# Side-chain swaps in a minibinder against protein-L-isoaspartate O-methyltransferase

The target was a bacterial protein-L-isoaspartate O-methyltransferase, an enzyme that helps repair damaged aspartyl residues in proteins. The site consisted mainly of a helix and the loop and strand following it, where charged side chains lay among small nonpolar residues and exposed backbone. Every structure and outcome here was computed, not measured.

Target sequence: MVDEQLARRDITDASVLAAMRSVPRHEFVPGAALDEAYDDRPLPIGHGATISQPYIVALMTQALAVTPRDRVLEIGTGSGYGAAILAELAAEVVTVERVTPLARAAAERLAHLDHVRVVAGDGADPGTVGGLFDAISVTAATPELPTALLEHLAPGGRLVAPVGSDVADLVRVTRSSTGDARETLTKVRFVPLRRGVTD

Starting binder, 74 residues: MRRLKLSYEERRFLSRLARRLVRELDRAGPEDYRRIMERALEETERFVEEEGSSEEFKRFAKRRIVQIYALFVQ

Folding the sequences together gives this model.
């Protein structure tokens, strides 16, 4: 997976590559065969959700420029795989999932990571989480940048999100003293971001 | 910021405990949720005493139990 799918492409961050080697992706895909779990494609995880393609997880994580001091917010916990990757890099990870069965399963898988917290809630609701984050990862597509989430960016913070509908632009927003800079990174396909909390 | 380092037995215990806790809460009605959580807390106390785990580990494990419980009482 890592050498053939990631490092030979544009994933060059050594910490990201190390995280991708160490996190056991197959433990986050219930019922998948071991070789299927490490294919470079999304896989279904139930409840209309997927575990994202390994390349896309690595690309988004690299684009966030996570440091060991960072407090990171993930919107769309899914299986918990993205949160586990972020946890290898960050000081703290808060991950939000609106589908309560998915949140419960992810909390079980991530239970041993004391700097990771799974929250059941609507990630688009500004009251779901508190405080500012150095990095924000949005793992579901929206028609426009989620401006409510930008209010949670700390100074120097970065947000990465797929913007669009079916085929989205992967966008990075970087907050600086002179304002927010927006960059389009590549095209991706993600599950649409939904509102509310679902059982 | 310091991450708590877990022994093999501590990691194994937390994984098994979290799995059992989620299953028991999933199958129970709300009238049983508190009892299930309290049993998990007692099991943690016994594990900590038997393994000689730190107070920091005990606080972490108990916090995790409460956090999982909270996912069911929302």
């Amino acid at each position: 997976m890592v050498d053939e799918q990631l490092a030979r492409r544009d994933i060059t961050d050594a910490s990201v590559l190390a995280a991708m080697r160490s996190v056991p992706r197959h433990e986050f895909v219930p019922g998948a065969a071991l070789d299927e779990a490490y294919d470079d494609r999304p896989l279904p995880i139930g409840h209309g959700a997927t575990i994202s393609q390994p390349y896309i997880v690595a690309l988004m994580t690299q684009a966030l420029a996570v440091t060991p001091r960072d407090r990171v917010l993930e919107i769309g916990t899914g299986s918990g795989y993205g949160a586990a990757i972020l946890a290898e890099l960050a000081a703290e990870v808060v991950t939000v999932e609106r589908v309560t069965p998915l949140a419960r399963a992810a909390a079980e898988r991530l239970a041993h990571l004391d700097h990771v917290r799974v929250v059941a809630g609507d990630g688009a609701d500004p009251g779901t989480v508190g405080g500012l984050f150095d990095a924000i990862s949005v793992t579901a597509a929206t028609p426009e940048l989620p401006t409510a989430l930008l209010e949670h960016l700390a100074p120097g913070g970065r947000l990465v999100a797929p913007v669009g509908s079916d085929v989205a632009d992967l966008v990075r927003v970087t907050r600086s003293s002179t304002g927010d800079a927006r960059e389009t990174l590549t095209k991706v396909r993600f599950v649409p971001l939904r509102r509310g909390v679902t059982d | 910021m310091r991450r708590l380092k877990l022994s093999y037995e501590e990691r194994r215990f937390l994984s098994r405990l979290a799995r059992r806790l989620v299953r028991e809460l999933d199958r129970a009605g709300p009238e049983d949720y508190r009892r299930i959580m309290e049993r998990a807390l007692e099991e943690t106390e016994r594990f900590v005493e038997e393994e000689g785990s730190s107070e920091e580990f005990k606080r972490f494990a108990k916090r995790r139990i409460v956090q999982i419980y909270a996912l069911f009482v929302q």

Initially, the binder's N-terminal loop reached target Asp114 and His115, while its first helix met Arg104, Glu108 and His112. From its third helix, Phe60 and Arg64 engaged the target loop, and Leu71 and Phe72 rested against target Arg104. Each step modified the best design so far, and only improvements were carried forward.

## 1. A18L and Q74I

Swapping in A18L and Q74I put the binder far behind the starting design in the prediction. Binder Ala18, in the first helix, had rested against target Glu108, while terminal Gln74 had only grazed target Ala120. The variant could not be placed reliably. Leucine may have been too bulky at position 18, although neither swap was tested alone.

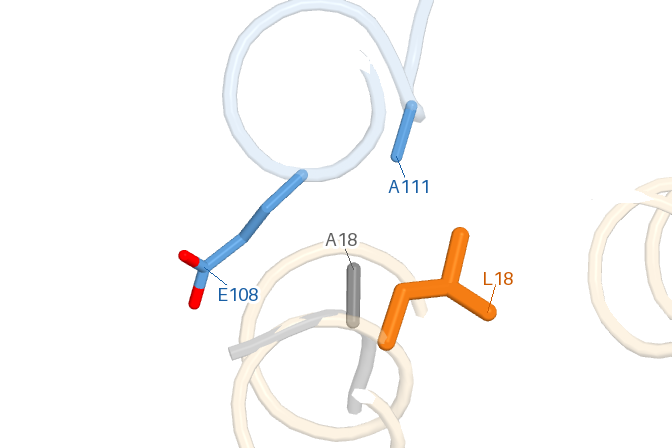
A18L beside target Glu108 and Ala111, with the old side chain gray, the new one orange and target residues blue. In every panel, a dashed line is a polar contact in that particular model; the text goes by what most predictions agree on, which may be fewer bonds.

## 2. R64K

R64K came out ahead in the prediction and became the best design so far. Binder Arg64 had hydrogen-bonded to the backbone of target Ala111, Leu113 and Val116. Lysine kept the latter two bonds and lay against Ala111 and Asp114.

Binder Arg63 gained a salt bridge with target Asp114, while binder Leu4 lost its backbone bond to that residue. Binder Arg3 and Leu71 also reached target Glu88 and Val119, respectively. Lysine's smaller charged group probably satisfied the backbone carbonyls while letting its neighbours settle more favourably.

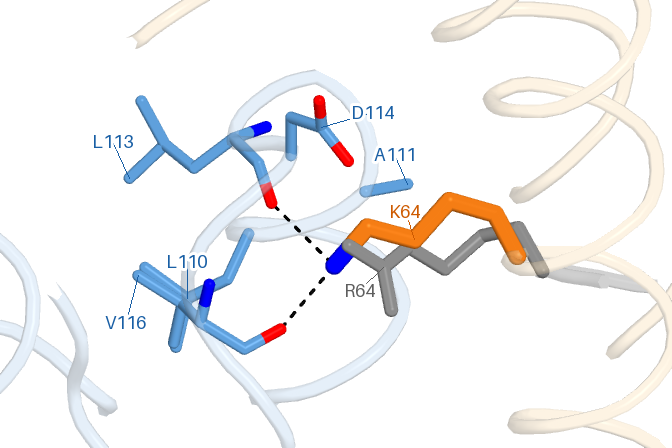
R64K with target Ala111, Leu113, Asp114 and Val116.

## 3. R27E

The swap R27E left the prediction essentially level and was not kept. Neither side chain at this first-helix position made sustained contact with the target, which plausibly explained why reversing the charge mattered so little.

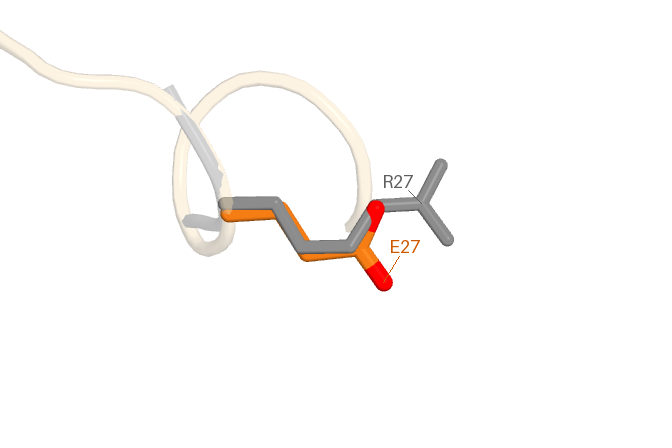
R27E, with no target residue near enough to be drawn.

## 4. R11F and L14K

Together, R11F and L14K came out far behind in the prediction. In the binder's first helix, Phe11 touched target His112 as arginine had. Lys14 formed a salt bridge with target Asp114, where leucine had merely brushed Ala111 and His112. The binder shifted, however, and its Phe60 left target His112 while its Arg3 lost the bond to target Glu88. The new charge pair apparently could not compensate for this rearrangement.

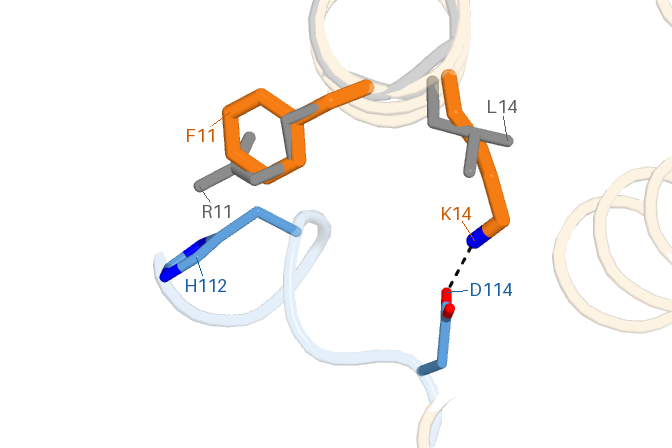
R11F and L14K near target His112 and Asp114, with the old binder overlaid on the new pose.

## 5. L4Y and V22Q

The prediction placed L4Y with V22Q far behind the best design so far. Binder Tyr4, like the loop leucine it replaced, hardly met target Asp114. In the first helix, Gln22 lay against target Arg104 and hydrogen-bonded to its backbone, where valine had made only glancing contact. These contacts did not explain the loss.

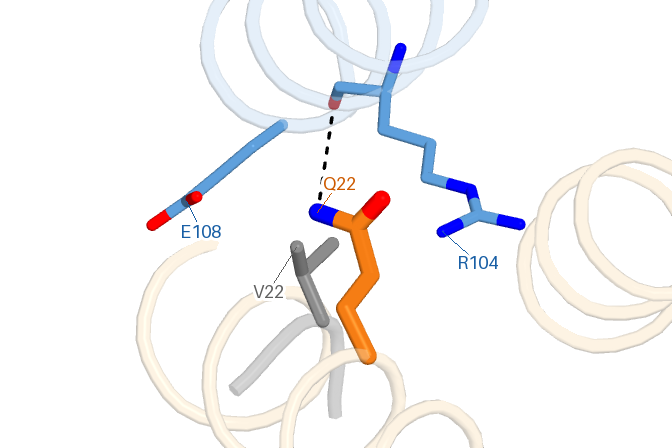
V22Q beside target Arg104 and Glu108.

## 6. K64R and A70E

Combining K64R with A70E gave roughly a tie in the prediction, so Lys64 stayed. Arginine restored the bond to the backbone of target Ala111, and binder Leu4 regained its bond to Asp114. Binder Arg63 lost its salt bridge, and Gln67 left target Arg117, which the new third-helix Glu70 only skimmed. Given step 2, Glu70 may have offset a cost of arginine, but its effect was not isolated.

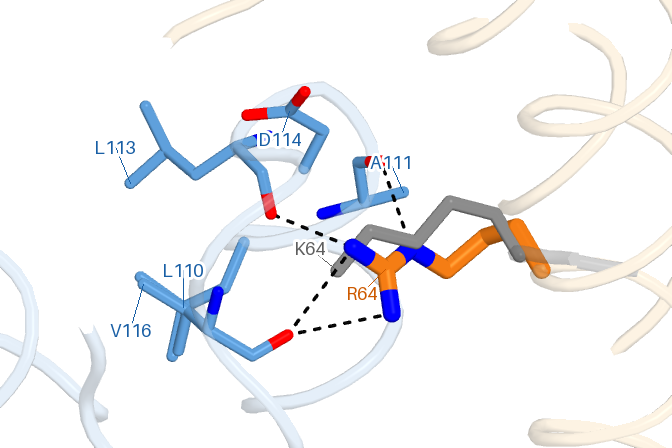
K64R with target Ala111, Leu113, Asp114 and Val116.

## 7. K64I

On its own, K64I fell far behind in the prediction. Binder Lys64 had donated hydrogen bonds to the backbone of target Leu113 and Val116, and with isoleucine no dependable arrangement of the complex emerged. A branched hydrocarbon cannot make such bonds, suggesting that this position needed reach and a polar tip.

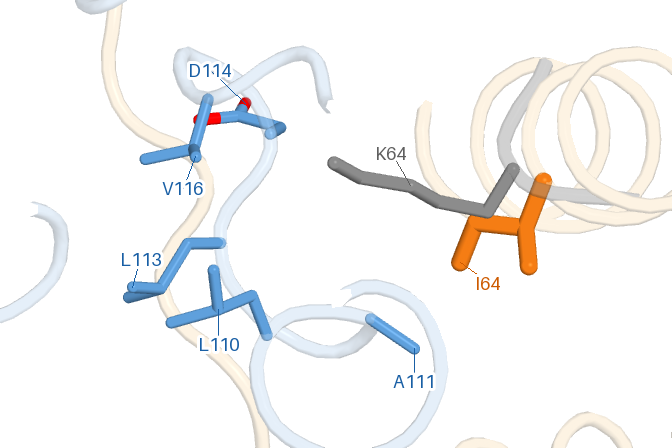
K64I near target Ala111, Leu113, Asp114 and Val116.

## 8. R19A and L71K

The pair R19A and L71K came out far behind in the prediction. Binder Arg19, in the first helix, had formed a salt bridge with target Glu108, while Leu71 had nestled against target Arg104, Val119 and Ala120. The variant's placement was uncertain. Removing the charge pair, putting a charge on a largely nonpolar patch, or both could have been responsible.

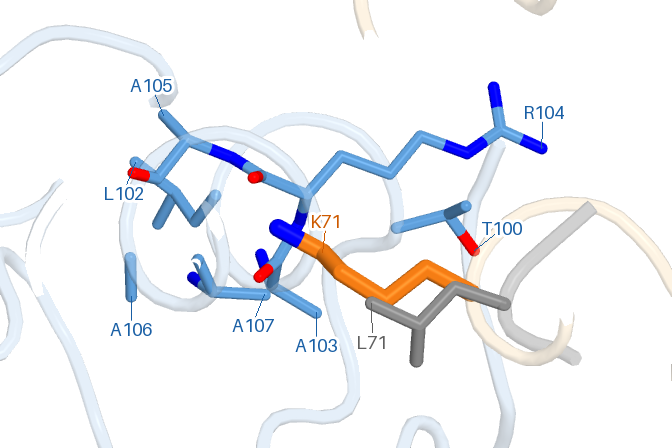
L71K near target Thr100, Ala103, Arg104 and Ala107, with the variant overlaid on the earlier design's pose.

## 9. R11T

With R11T, the design came out behind in the prediction. Binder Arg11 had leaned on target His112, whereas threonine made no lasting contact. The shorter side chain probably could not span the distance to the histidine ring.

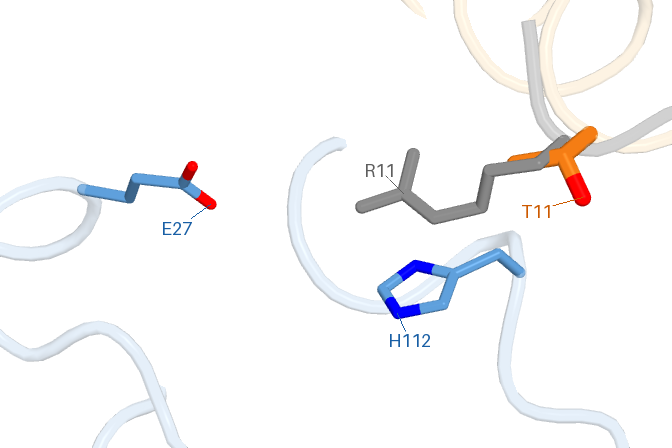
R11T with target Glu27 and His112.

## 10. R3L and K64R

R3L combined with K64R finished behind in the prediction. In the binder's N-terminal loop, Arg3 had bonded to the backbone of target Ala87 and Glu88 and formed a salt bridge with Glu88. Leucine retained only the contact with target His115. Binder Arg64 again bonded to target Ala111, and Arg63 again lost its salt bridge. Because K64R had been tolerated in step 6, losing Arg3 was a plausible cause, though not an isolated one.

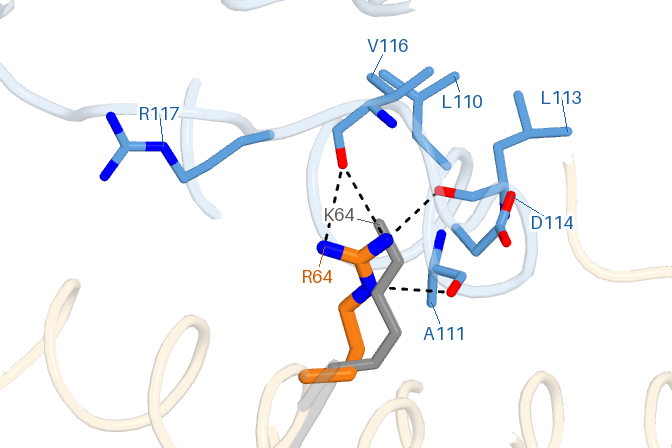
K64R beside target Ala111, Leu113, Asp114, Val116 and Arg117.

## 11. R11H and K64L

The variant carrying R11H and K64L landed far behind in the prediction. Binder Arg11 had contacted target His112 and Lys64 had held the target backbone, but their replacements yielded no trustworthy model of the complex. The resemblance to step 7 pointed to the nonpolar residue at position 64, although His11 could also have contributed.

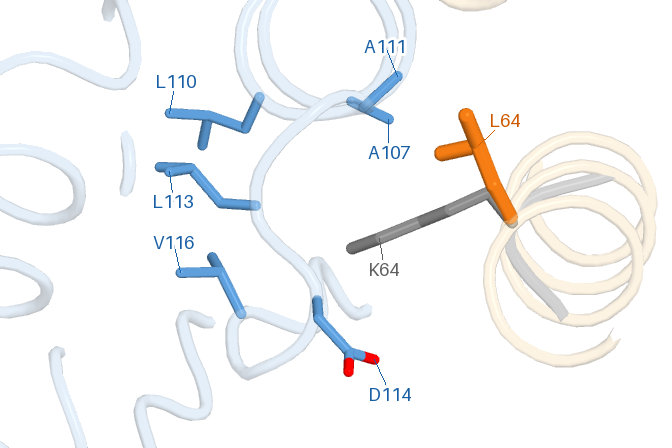
K64L near target Ala111, Leu113, Asp114 and Val116, with the variant overlaid on the earlier design's pose.

## 12. Q67M

The single swap Q67M came out far behind in the prediction. Methionine, in the binder's third helix, lay against target Arg117 as glutamine had. Nearby, binder Arg63 exchanged its salt bridge with target Asp114 for a backbone hydrogen bond, and Lys64 lost contact with that aspartate. Glutamine's amide may have supported this polar cluster, but the contacts only partly explained so large a loss.

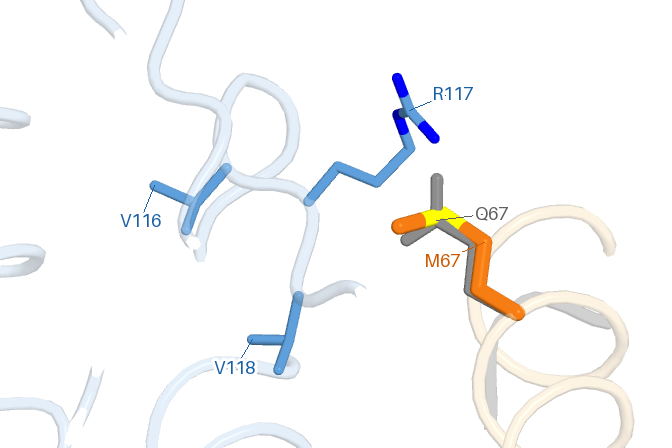
Q67M beside target Val116, Arg117 and Val118.

## 13. M1W and Q67W

Introducing M1W and Q67W left the design behind in the prediction. At the binder's N-terminus, Trp1 kept methionine's contact with target His115 and added Ala91, while Trp67 remained against target Arg117. New hydrogen bonds appeared elsewhere, yet binder Arg63 again lost its salt bridge to target Asp114, and Lys64 its contact there. This recurrence suggested that larger, less polar residues at position 67 disturbed their neighbours.

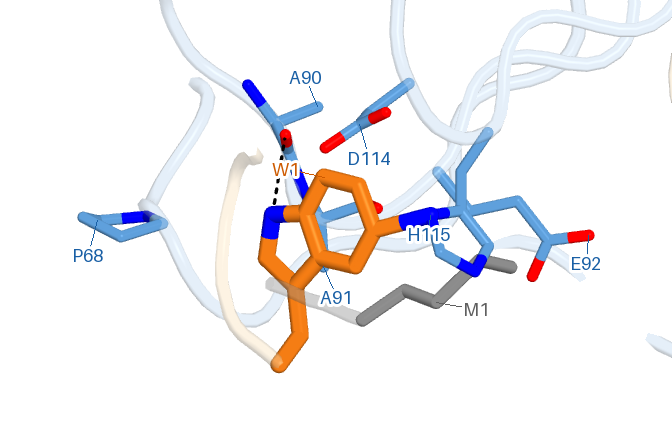
M1W with target Pro68, Ala91, Asp114 and His115.

## 14. D26N and F72W

D26N and F72W together came out behind in the prediction. Binder Asp26, in the first helix, had formed a salt bridge with target Arg104, which neutral asparagine scarcely reached. Trp72 rested on that arginine as phenylalanine had, but binder Gln67 and Leu71 parted from target Arg117 and Val119, respectively. Either the missing charge or the larger ring could have accounted for the result.

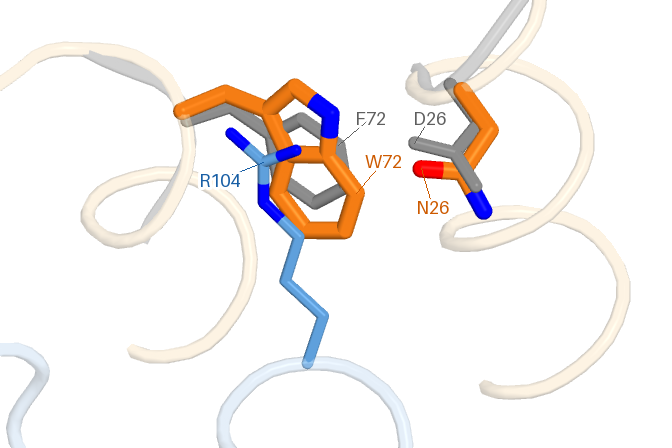
F72W and D26N around target Arg104.

## 15. K5R and L14I

K5R with L14I moved ahead in the prediction, and both swaps were carried forward. Neither lysine nor arginine at binder loop position 5 engaged the target consistently. Ile14 settled against target Ala111 and His112, which leucine had only brushed. Binder Leu4 and Leu71 gained contact with target Asp114 and Ala103, respectively, while Phe60 left target Leu113. A closer fit from isoleucine's branching was plausible, although the two swaps were not separated.

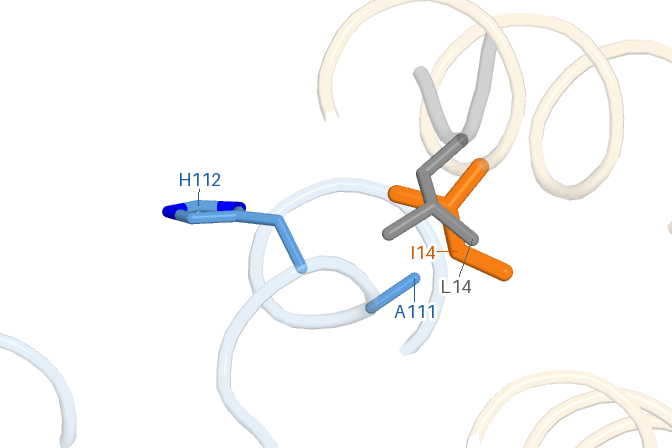
L14I beside target Ala111 and His112.

## 16. S15L and V66N

Adding S15L and V66N brought the design out ahead in the prediction, and both were kept. Binder Leu15, in the first helix, lay against target His112, which serine had hardly reached. Position 66, in the third helix, had no persistent target contact before or after. More nonpolar surface against the histidine ring may have helped, but the gain belonged to the pair.

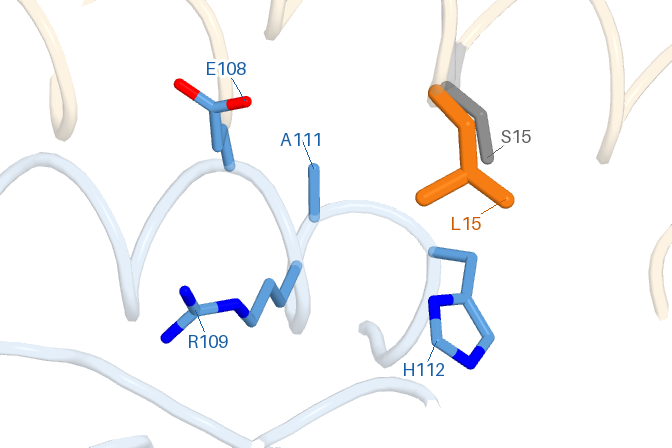
S15L with target Glu108, Arg109, Ala111 and His112.

## The resulting design and the target's preferences

The best design overall came from step 16. It carried K5R, L14I, S15L, R64K and V66N, had a confidently modelled interface, and came out far ahead of the start in the prediction.

Final sequence: MRRLRLSYEERRFILRLARRLVRELDRAGPEDYRRIMERALEETERFVEEEGSSEEFKRFAKRKINQIYALFVQ

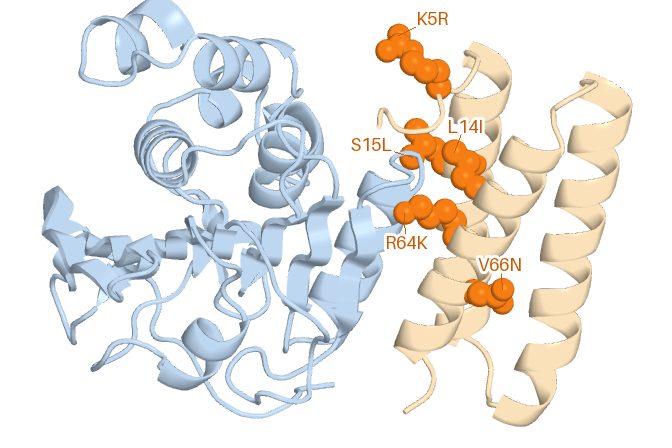
The whole final complex, with the target pale blue, the binder pale orange and side chains differing from the start as orange spheres.

The predictions favoured a long, positively charged hydrogen-bond donor at binder position 64, facing the backbone of target Leu113 and Val116, with lysine ahead of arginine in the direct comparison. Beside it, they favoured Gln67 against target Arg117, in an arrangement that paired binder Arg63 with target Asp114.

Around target His112, the preferred design gathered a long Arg11 and nonpolar Leu6, Ile14, Leu15 and Phe60. It met target Arg104 with acidic Asp26 and hydrophobic Leu71 and Phe72, and target Glu108 with small Ala18 and basic Arg19. Binder Arg3 bonded to the backbone of target Ala87. Most of these preferences rested on paired swaps or contacts alone and were therefore less certain.

The clearest things to avoid, according to the predictions, were nonpolar residues at binder positions 64 and 67 and a short side chain at 11. Paired swaps also cautioned against lysine at 14 or 71, bulk at 18, and removing the charges at 3, 19 or 26.